Side-chain choices for a minibinder against an HTH crp-type domain-containing protein

A surface that mixes aromatic rings with acidic and basic side chains poses a chemical problem: a binder has to cover the oily parts without stranding charges away from water. The target here, a bacterial HTH crp-type domain-containing protein, offers such a surface to a 68-residue minibinder.

Target sequence: MKEERNIITMDGQGNIFLPSDIGATAMTEWEICELFGVIAPTVRAGIKALCKSGVLSVYDIKRIIRISDRYSAEVYNLETITALAFRIESFGAAKVRRALLERIIHGRKENSLIFLSLNVGSQAVISS

Starting binder sequence: MDVDDETVRELAEFIGQLEASGQLYLDDDPEERGMTDEDLARDVLEQAADDPSLRIIVRHARRVVAAQ

Predicted starting complex, target first:
């Protein structure tokens, strides 16, 4: 009964792994904390500020999903994680910002990555 | 071989914090199934070998508890 989801991770070398289906990104608060290298109050303050300014909609930032056989958790969507990455000043946030920008740059160079962001096709293959 | 008791205690403490804040929900009634937070922590640690997301919660719990 687990819901399939993708998460953004960083390995011990500081390399960011963006999922190929980035639109399916859904991360818990503690997964975001580990990614950015910050504590939970920092994440919550960032989300509160982004909602207050109108960048994020309080209606859309989180949902509850089943993440294992035994428990469910609140998860945040890609828009929220991205907005946080550009607000939070940390080593992990800087690495995430770089990875997102590199994906945009490669997409401009190849154009095929734009299809993924526009939800164009079932084939996530860049060859199209 | 044996799960480290300190790791279990750290994870159980963090799980309790997540439940209290409403971020984590046990899909079964904990009282009905009889599991403590330590029982759940042991279950998570056993599954973490095959589930990368569960390794993240273990690492995070250790960091949070160590900072207290």
């Amino acid at each position: 009964m687990k819901e399939e989801r993708n998460i953004i991770t960083m390995d011990g070398q500081g390399n960011i792994f963006l999922p190929s289906d980035i639109g399916a990104t859904a991360m818990t608060e503690w997964e975001i904390c580990e990614l950015f290298g910050v504590i939970a109050p920092t994440v919550r303050a960032g989300i509160k500020a982004l909602c207050k300014s109108g960048v994020l909609s309080v209606y859309d930032i989180k949902r509850i999903i089943r993440i294992s056989d035994r428990y469910s958790a609140e998860v945040y969507n890609l828009e929220t994680i991205t907005a946080l990455a550009f607000r939070i000043e940390s080593f992990g946030a800087a690495k995430v910002r770089r990875a997102l920008l590199e994906r945009i740059i490669h997409g401009r160079k190849e154009n095929s990555l734009i299809f993924l962001s526009l939800n164009v096709g079932s084939q996530a293959v860049i060859s199209s | 071989m044996d799960v480290d008791d300190e790791t279990v205690r750290e994870l159980a403490e963090f799980i309790g914090q997540l439940e209290a804040s409403g971020q984590l929900y046990l899909d079964d009634d904990p009282e009905e199934r009889g599991m403590t937070d330590e029982d759940l922590a042991r279950d998570v640690l056993e599954q973490a070998a095959d589930d990368p997301s569960l390794r993240i919660i273990v690492r995070h719990a250790r960091r949070v508890v160590a900072a207290q």

All structures and outcomes here are computed predictions, and none is confirmed by experiment. Each variant makes two replacements in the current lead, which at first is the starting binder.

How do D51E and I57Y affect the thermodynamic favourability of binding?

Result: It is predicted to fall sharply. Binder Ile57, in helix 3, rests on target Trp30, while loop residue Asp51 only grazes target Lys2. The variant has no reliable bound structure. Tyrosine may be too bulky beside the tryptophan, but neither replacement is tested alone.

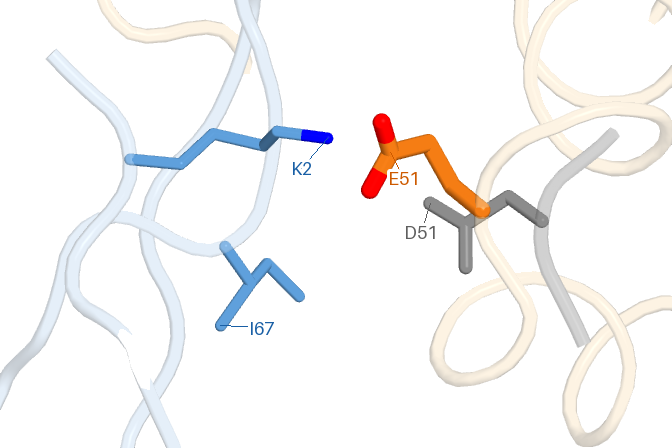
D51E overlaid on the earlier pose near target Lys2 and Ile67, with the old side chain gray, the new one orange and target residues blue. Here and below, any dashes link polar atoms that lie close in one sampled model; some don't hold up in repeat predictions, and the text doesn't count them.

Where does the variant with L26F and I57L land relative to the current lead?

Result: Far above it in the prediction, so it becomes the lead. Binder position 26, in the strand, still meets target Tyr71, and position 57 still meets target Trp30. With the partners unchanged, the gain may come from better fit, whether ring against ring or through leucine's different branching.

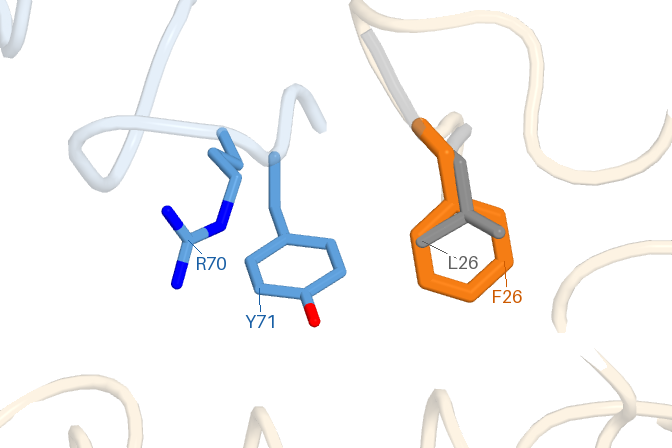
L26F beside target Arg70 and Tyr71.

Could L18E and D43L give the binder a tighter hold?

Result: No, a much looser hold is predicted, with no dependable pose. In the lead, Leu18 of helix 1 covers target Trp30, and Asp43 of helix 2 forms a salt bridge with target Arg70 and a hydrogen bond with target Tyr71. Charging an oily contact and making a charged one oily could both be costly.

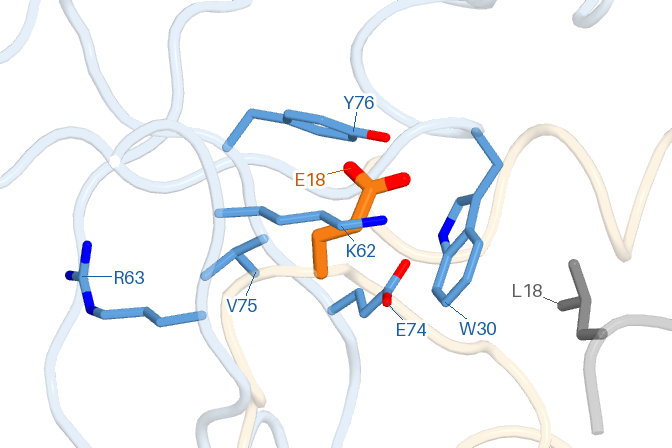
L18E overlaid on the earlier pose near target Trp30 and Glu74.

Is the variant with D51L and S53W a stronger binder than the current lead?

Result: No, it is predicted to be far weaker. Binder Ser53, in helix 3, trades a hydrogen bond to target Arg5 for tryptophan packing against target Arg5, Trp30, Ile67 and Tyr71. Binder Leu54 loses that tyrosine, and position 51 stays peripheral. The large ring may disturb its neighbours despite touching more surface.

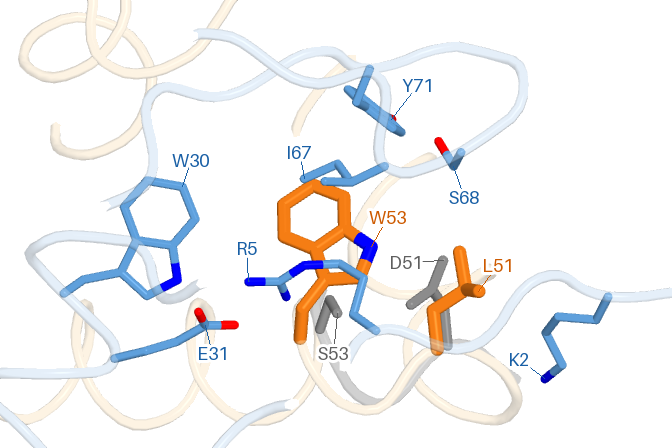
S53W and D51L among target Lys2, Arg5, Trp30 and Tyr71.

What do Q23I and F26W do to binding?

Result: They weaken predicted binding. Binder loop position 23 gives up its hydrogen bond to target Glu29 but keeps its backbone bond to target Glu74. Binder Trp26 spans target Arg70 and Tyr71, while binder Asp43 and Val44 lose that tyrosine, suggesting crowding. Binder Arg33 also approaches the like charge of target Arg70.

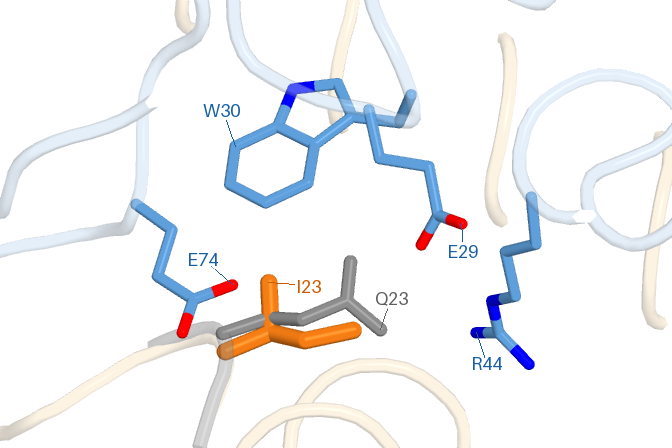
Q23I near target Glu29, Trp30 and Glu74.

How is the favourability of binding affected by D27I and E32D?

Result: It is essentially unaffected in the prediction, and the lead stays. Binder Ile27 keeps the loop's packing and its backbone bond to target Arg70, but loses a salt bridge to target Arg66 and a hydrogen bond to target Ser72. A new salt bridge from binder Asp32 to target Arg70 may compensate.

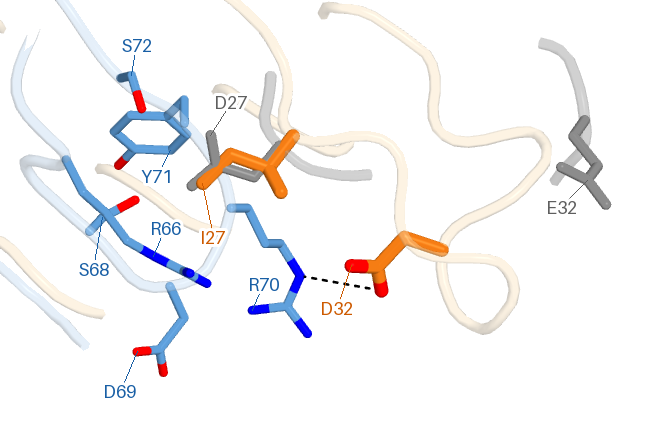
D27I and E32D near target Arg66, Arg70 and Ser72.

Where do E32T and Q47E place the binder relative to the current lead?

Result: Above it in predicted binding, and both are carried forward. Binder position 47, in helix 2, goes from marginal contact to a salt bridge with target Lys2, packing on target Ser68 and Asp69, and a hydrogen bond to the latter's backbone. Binder Thr32 adds a hydrogen bond to target Arg70. Together these seem to outweigh contacts lost elsewhere and any repulsion between binder Glu47 and target Asp69.

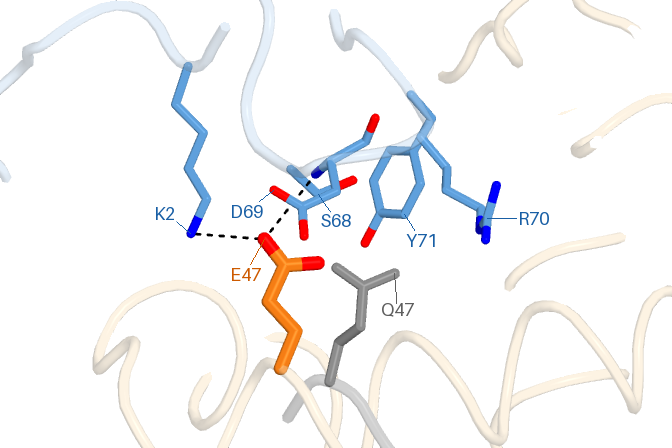
Q47E beside target Lys2, Ser68 and Asp69.

Could Q23I and T32D tighten the binder's hold?

Result: Yes, the predicted hold is tighter, making this the lead. Binder Ile23 exchanges the hydrogen bond to target Glu29 for packing on target Trp30, while binder Asp32 has no lasting partner. Covering the tryptophan plausibly helps. Q23I makes no such contact when paired with F26W, so its value may depend on its surroundings.

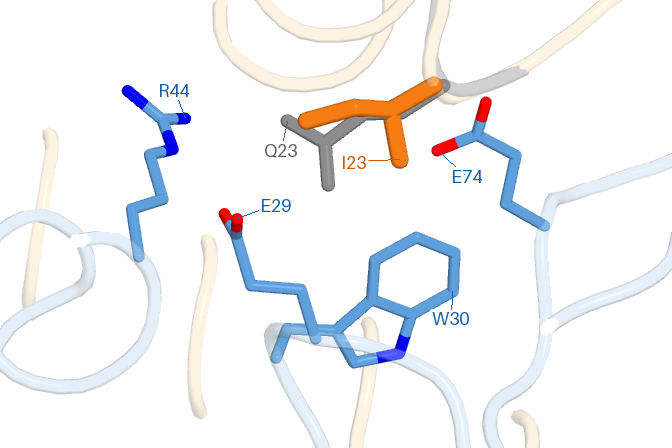
Q23I with target Glu29, Trp30, Arg44 and Glu74.

Does the variant with I56M and H60K bind more strongly than the current lead?

Result: No, it is computed to be much weaker, and its placement is uncertain. In the lead's helix 3, Ile56 lies against target Glu31 and Glu34, while His60 touches target Trp30 and Cys33 and hydrogen-bonds to target Glu34. Flexible chains may fail to reproduce that fit, even though lysine's charge complements the acids.

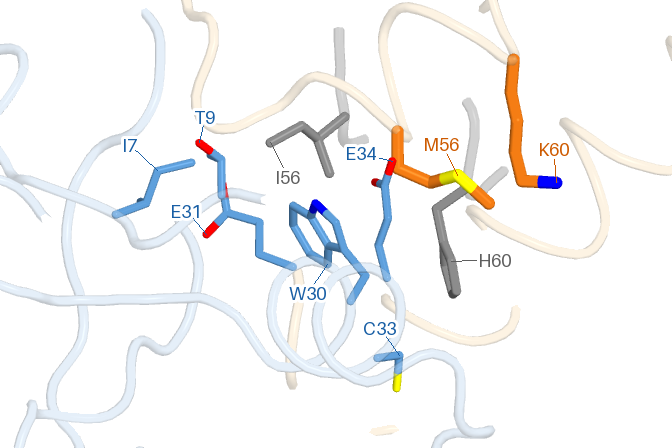
I56M and H60K near target Trp30, Glu31, Cys33 and Glu34.

What happens to binding with L18N and G22Y?

Result: It weakens greatly in the prediction. Binder positions 18 and 14 both lose target Trp30, and binder Ile23 loses its backbone bond to target Glu74, which Tyr22, like the glycine before it, only brushes. Polar asparagine may cover the ring poorly, or the loop may need glycine's flexibility.

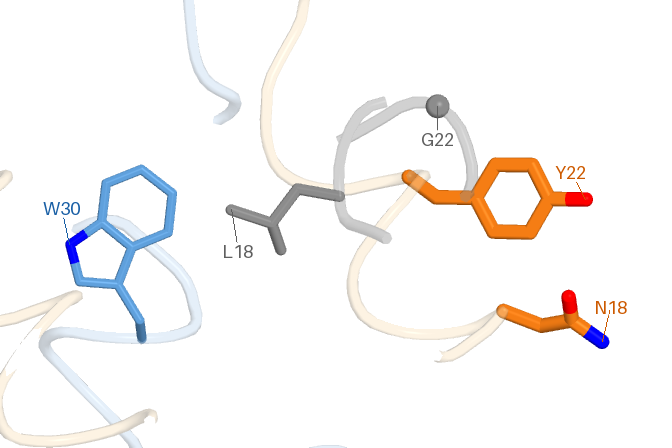
G22Y and L18N with target Trp30.

How do G22N and D43V change the favourability of binding?

Result: It is predicted to drop steeply, leaving no trustworthy pose. Valine cannot make the salt bridge from binder Asp43 to target Arg70. Binder Gly22 has little target contact, but replacing it could strain the loop.

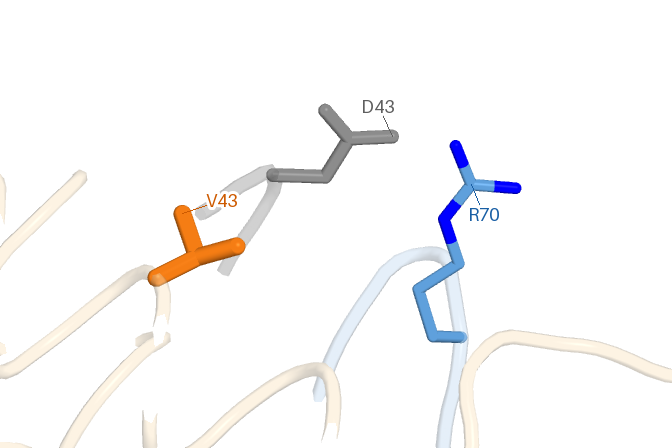
D43V overlaid on the earlier pose beside target Arg70.

Where does the variant with F26Y and E47L stand against the current lead?

Result: Far below it, as modelled. Binder Tyr26 keeps the same partners, but Leu47 abandons target Lys2, Ser68 and Asp69 and merely skims target Ile67. Binder Asp51 also loses its salt bridge to target Lys2. The missing polar contacts are a likely cause, though tyrosine's hydroxyl may contribute.

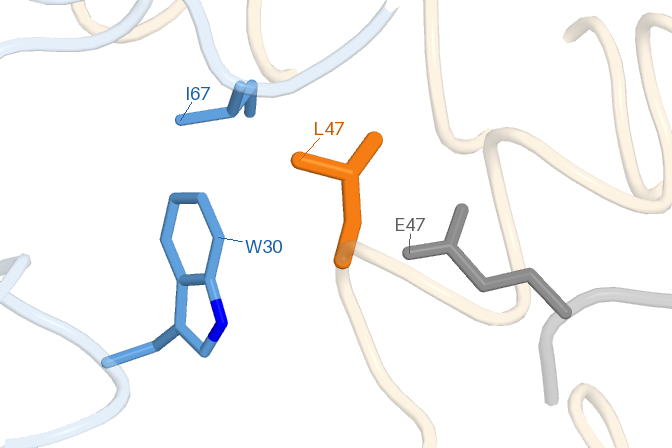
E47L near target Trp30 and Ile67, with the old binder overlaid on the new pose.

Could L40P and S53G give a firmer hold on the target?

Result: No, the expected hold is far looser. Binder position 40 shifts from target Arg70 to Tyr71, binder Gly53 lacks the hydrogen bond to target Arg5, and binder Glu47 loses its salt bridge. Proline and glycine both tend to destabilise helices, which may add to the cost.

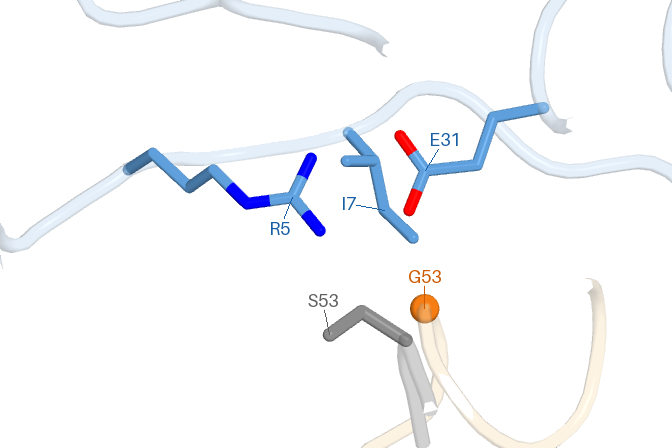
S53G near target Arg5, Ile7 and Glu31.

Do I15L and I56K make a stronger binder than the current lead?

Result: No, a far weaker one is predicted, without a settled pose. Binder Ile15, in helix 1, contacts target Tyr71, and Ile56 contacts target Glu31 and Glu34. Lysine looks suited to those acids, but isoleucine's shape may matter more at either position.

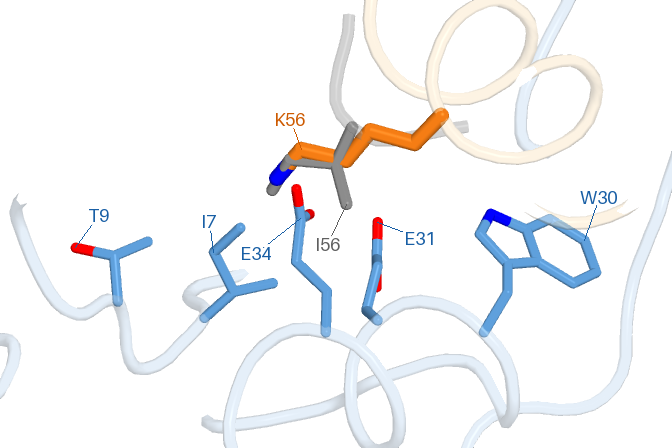
I56K near target Trp30, Glu31 and Glu34.

What do D27E and D32T do to binding?

Result: They weaken it severely in the prediction, and no reliable complex emerges. Binder Asp27 bonds to target Arg66, Arg70 and Ser72, whereas Asp32 has no steady contact. Since an earlier lead carries Thr32, glutamate's extra length is the likelier problem, although the charge is preserved.

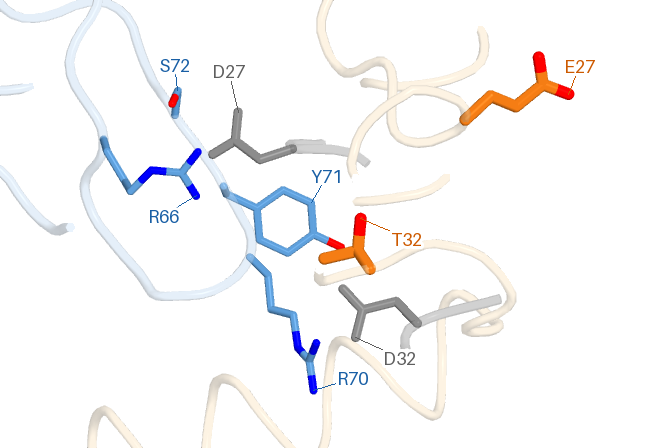
D27E and D32T overlaid on the earlier pose near target Arg66, Arg70 and Ser72.

How does the favourability of binding respond to L24F and Y25I?

Result: It goes far down in the prediction. In the binder's strand, position 24 gains target Trp30 but leaves target Ile67 and Ala73, while Ile25 keeps the backbone bond to target Ser72. Binder Phe14 and Ile15 lose their aromatic partners and Glu47 its salt bridge, suggesting that the new ring displaces other packing.

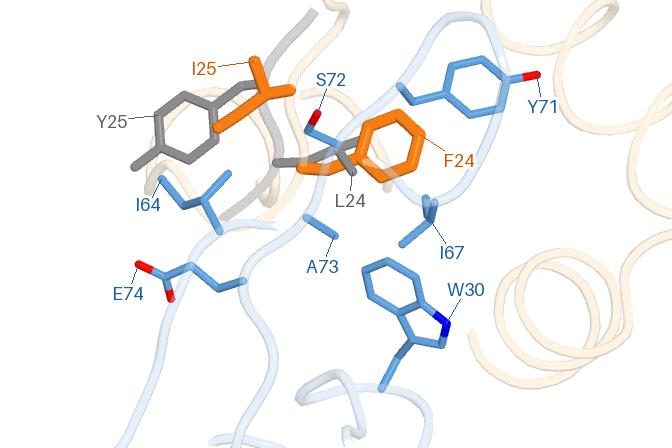
L24F and Y25I among target Trp30, Ile64, Tyr71 and Ser72.

Where does the variant with G22R and H60K land relative to the current lead?

Result: Far below it in predicted binding, with no credible placement. Lysine removes the binder histidine that fits against target Trp30, Cys33 and Glu34, and arginine replaces the loop glycine. Both positions figure in other poor variants, so the blame cannot be divided.

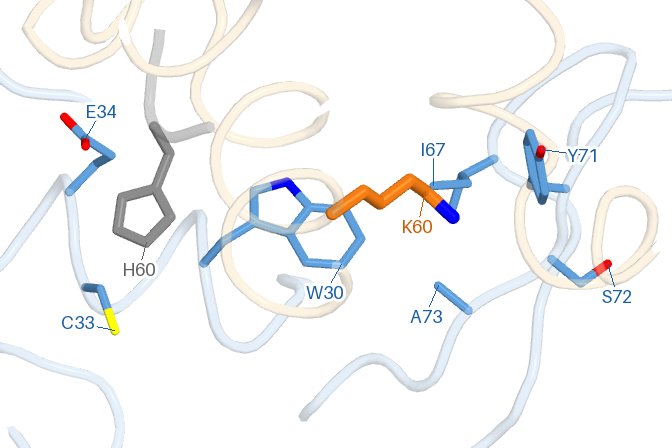
H60K overlaid on the earlier pose near target Trp30, Cys33 and Glu34.

Could L18A and F26P tighten the hold on the target?

Result: No, the modelled hold is much looser and the pose unresolved. Alanine shortens the binder side chain that reaches target Trp30. Proline removes the ring lying against target Arg70 and Tyr71 and may distort the binder's strand.

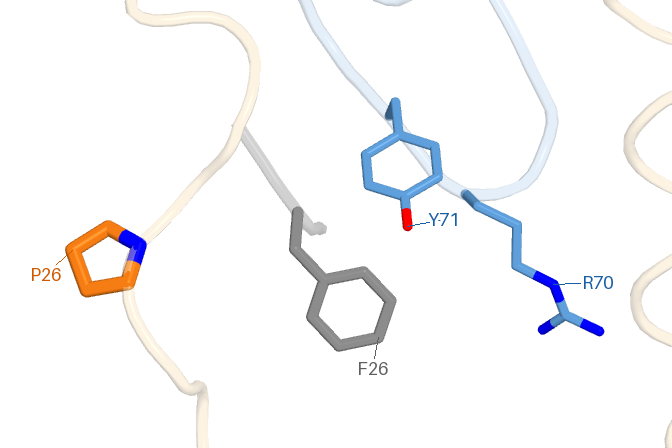
F26P overlaid on the earlier pose beside target Arg70 and Tyr71.

Is the variant with Y25R and D32T a stronger binder than the current lead?

Result: No, it is predicted to be much weaker. Binder Arg25 retains target Ile64 and Ser72, and binder Thr32 and Glu31 gain polar contacts with target Arg70. However, binder Ile15, Leu24 and Phe26 each lose some packing. The contacts at the replaced positions do not explain the drop.

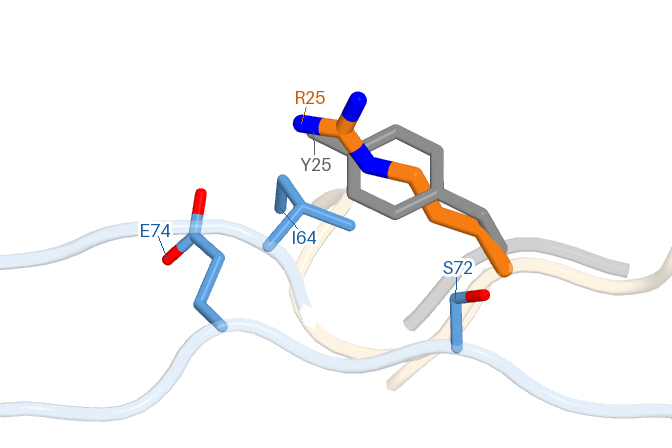
Y25R near target Ile64, Ser72 and Glu74.

The best design overall carries Q23I, L26F, E32D, Q47E and I57L, and is predicted to bind far better than the start.

Final binder sequence: MDVDDETVRELAEFIGQLEASGILYFDDDPEDRGMTDEDLARDVLEEAADDPSLRILVRHARRVVAAQ

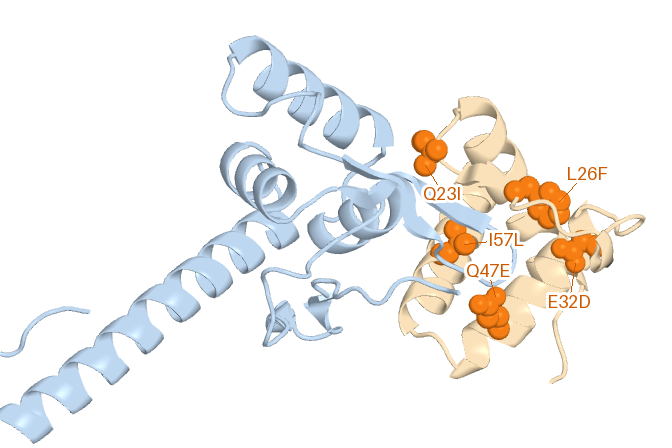
The final complex, with the target pale blue, the binder pale orange and side chains that differ from the start as orange spheres.

The predictions favour well-fitted hydrophobic cover for two target rings: binder Phe14, Leu18, Ile23 and Leu57 on target Trp30, and binder Ile15, Leu24, Phe26 and Val44 on target Tyr71. Backbone bonds from binder positions 23, 25 and 27 align the chain along target Glu74, Ser72 and Arg70. Around this core, they favour binder acids at 43 and 47 facing target Arg70 and Lys2, a small polar Ser53 near target Arg5, and Ile56 and His60 against target Glu34. Binder Asp27 pairs with target Arg66, though isoleucine is tolerated there alongside E32D.

Because replacements come in pairs, each single-position preference remains an inference. On that basis, the predictions favour keeping binder Gly22 and Tyr25 and avoiding polar or small residues at 18, extra bulk at 24, 26 and 53, glutamate at 27, lysine at 56 or 60, and proline in the strand or helix 2.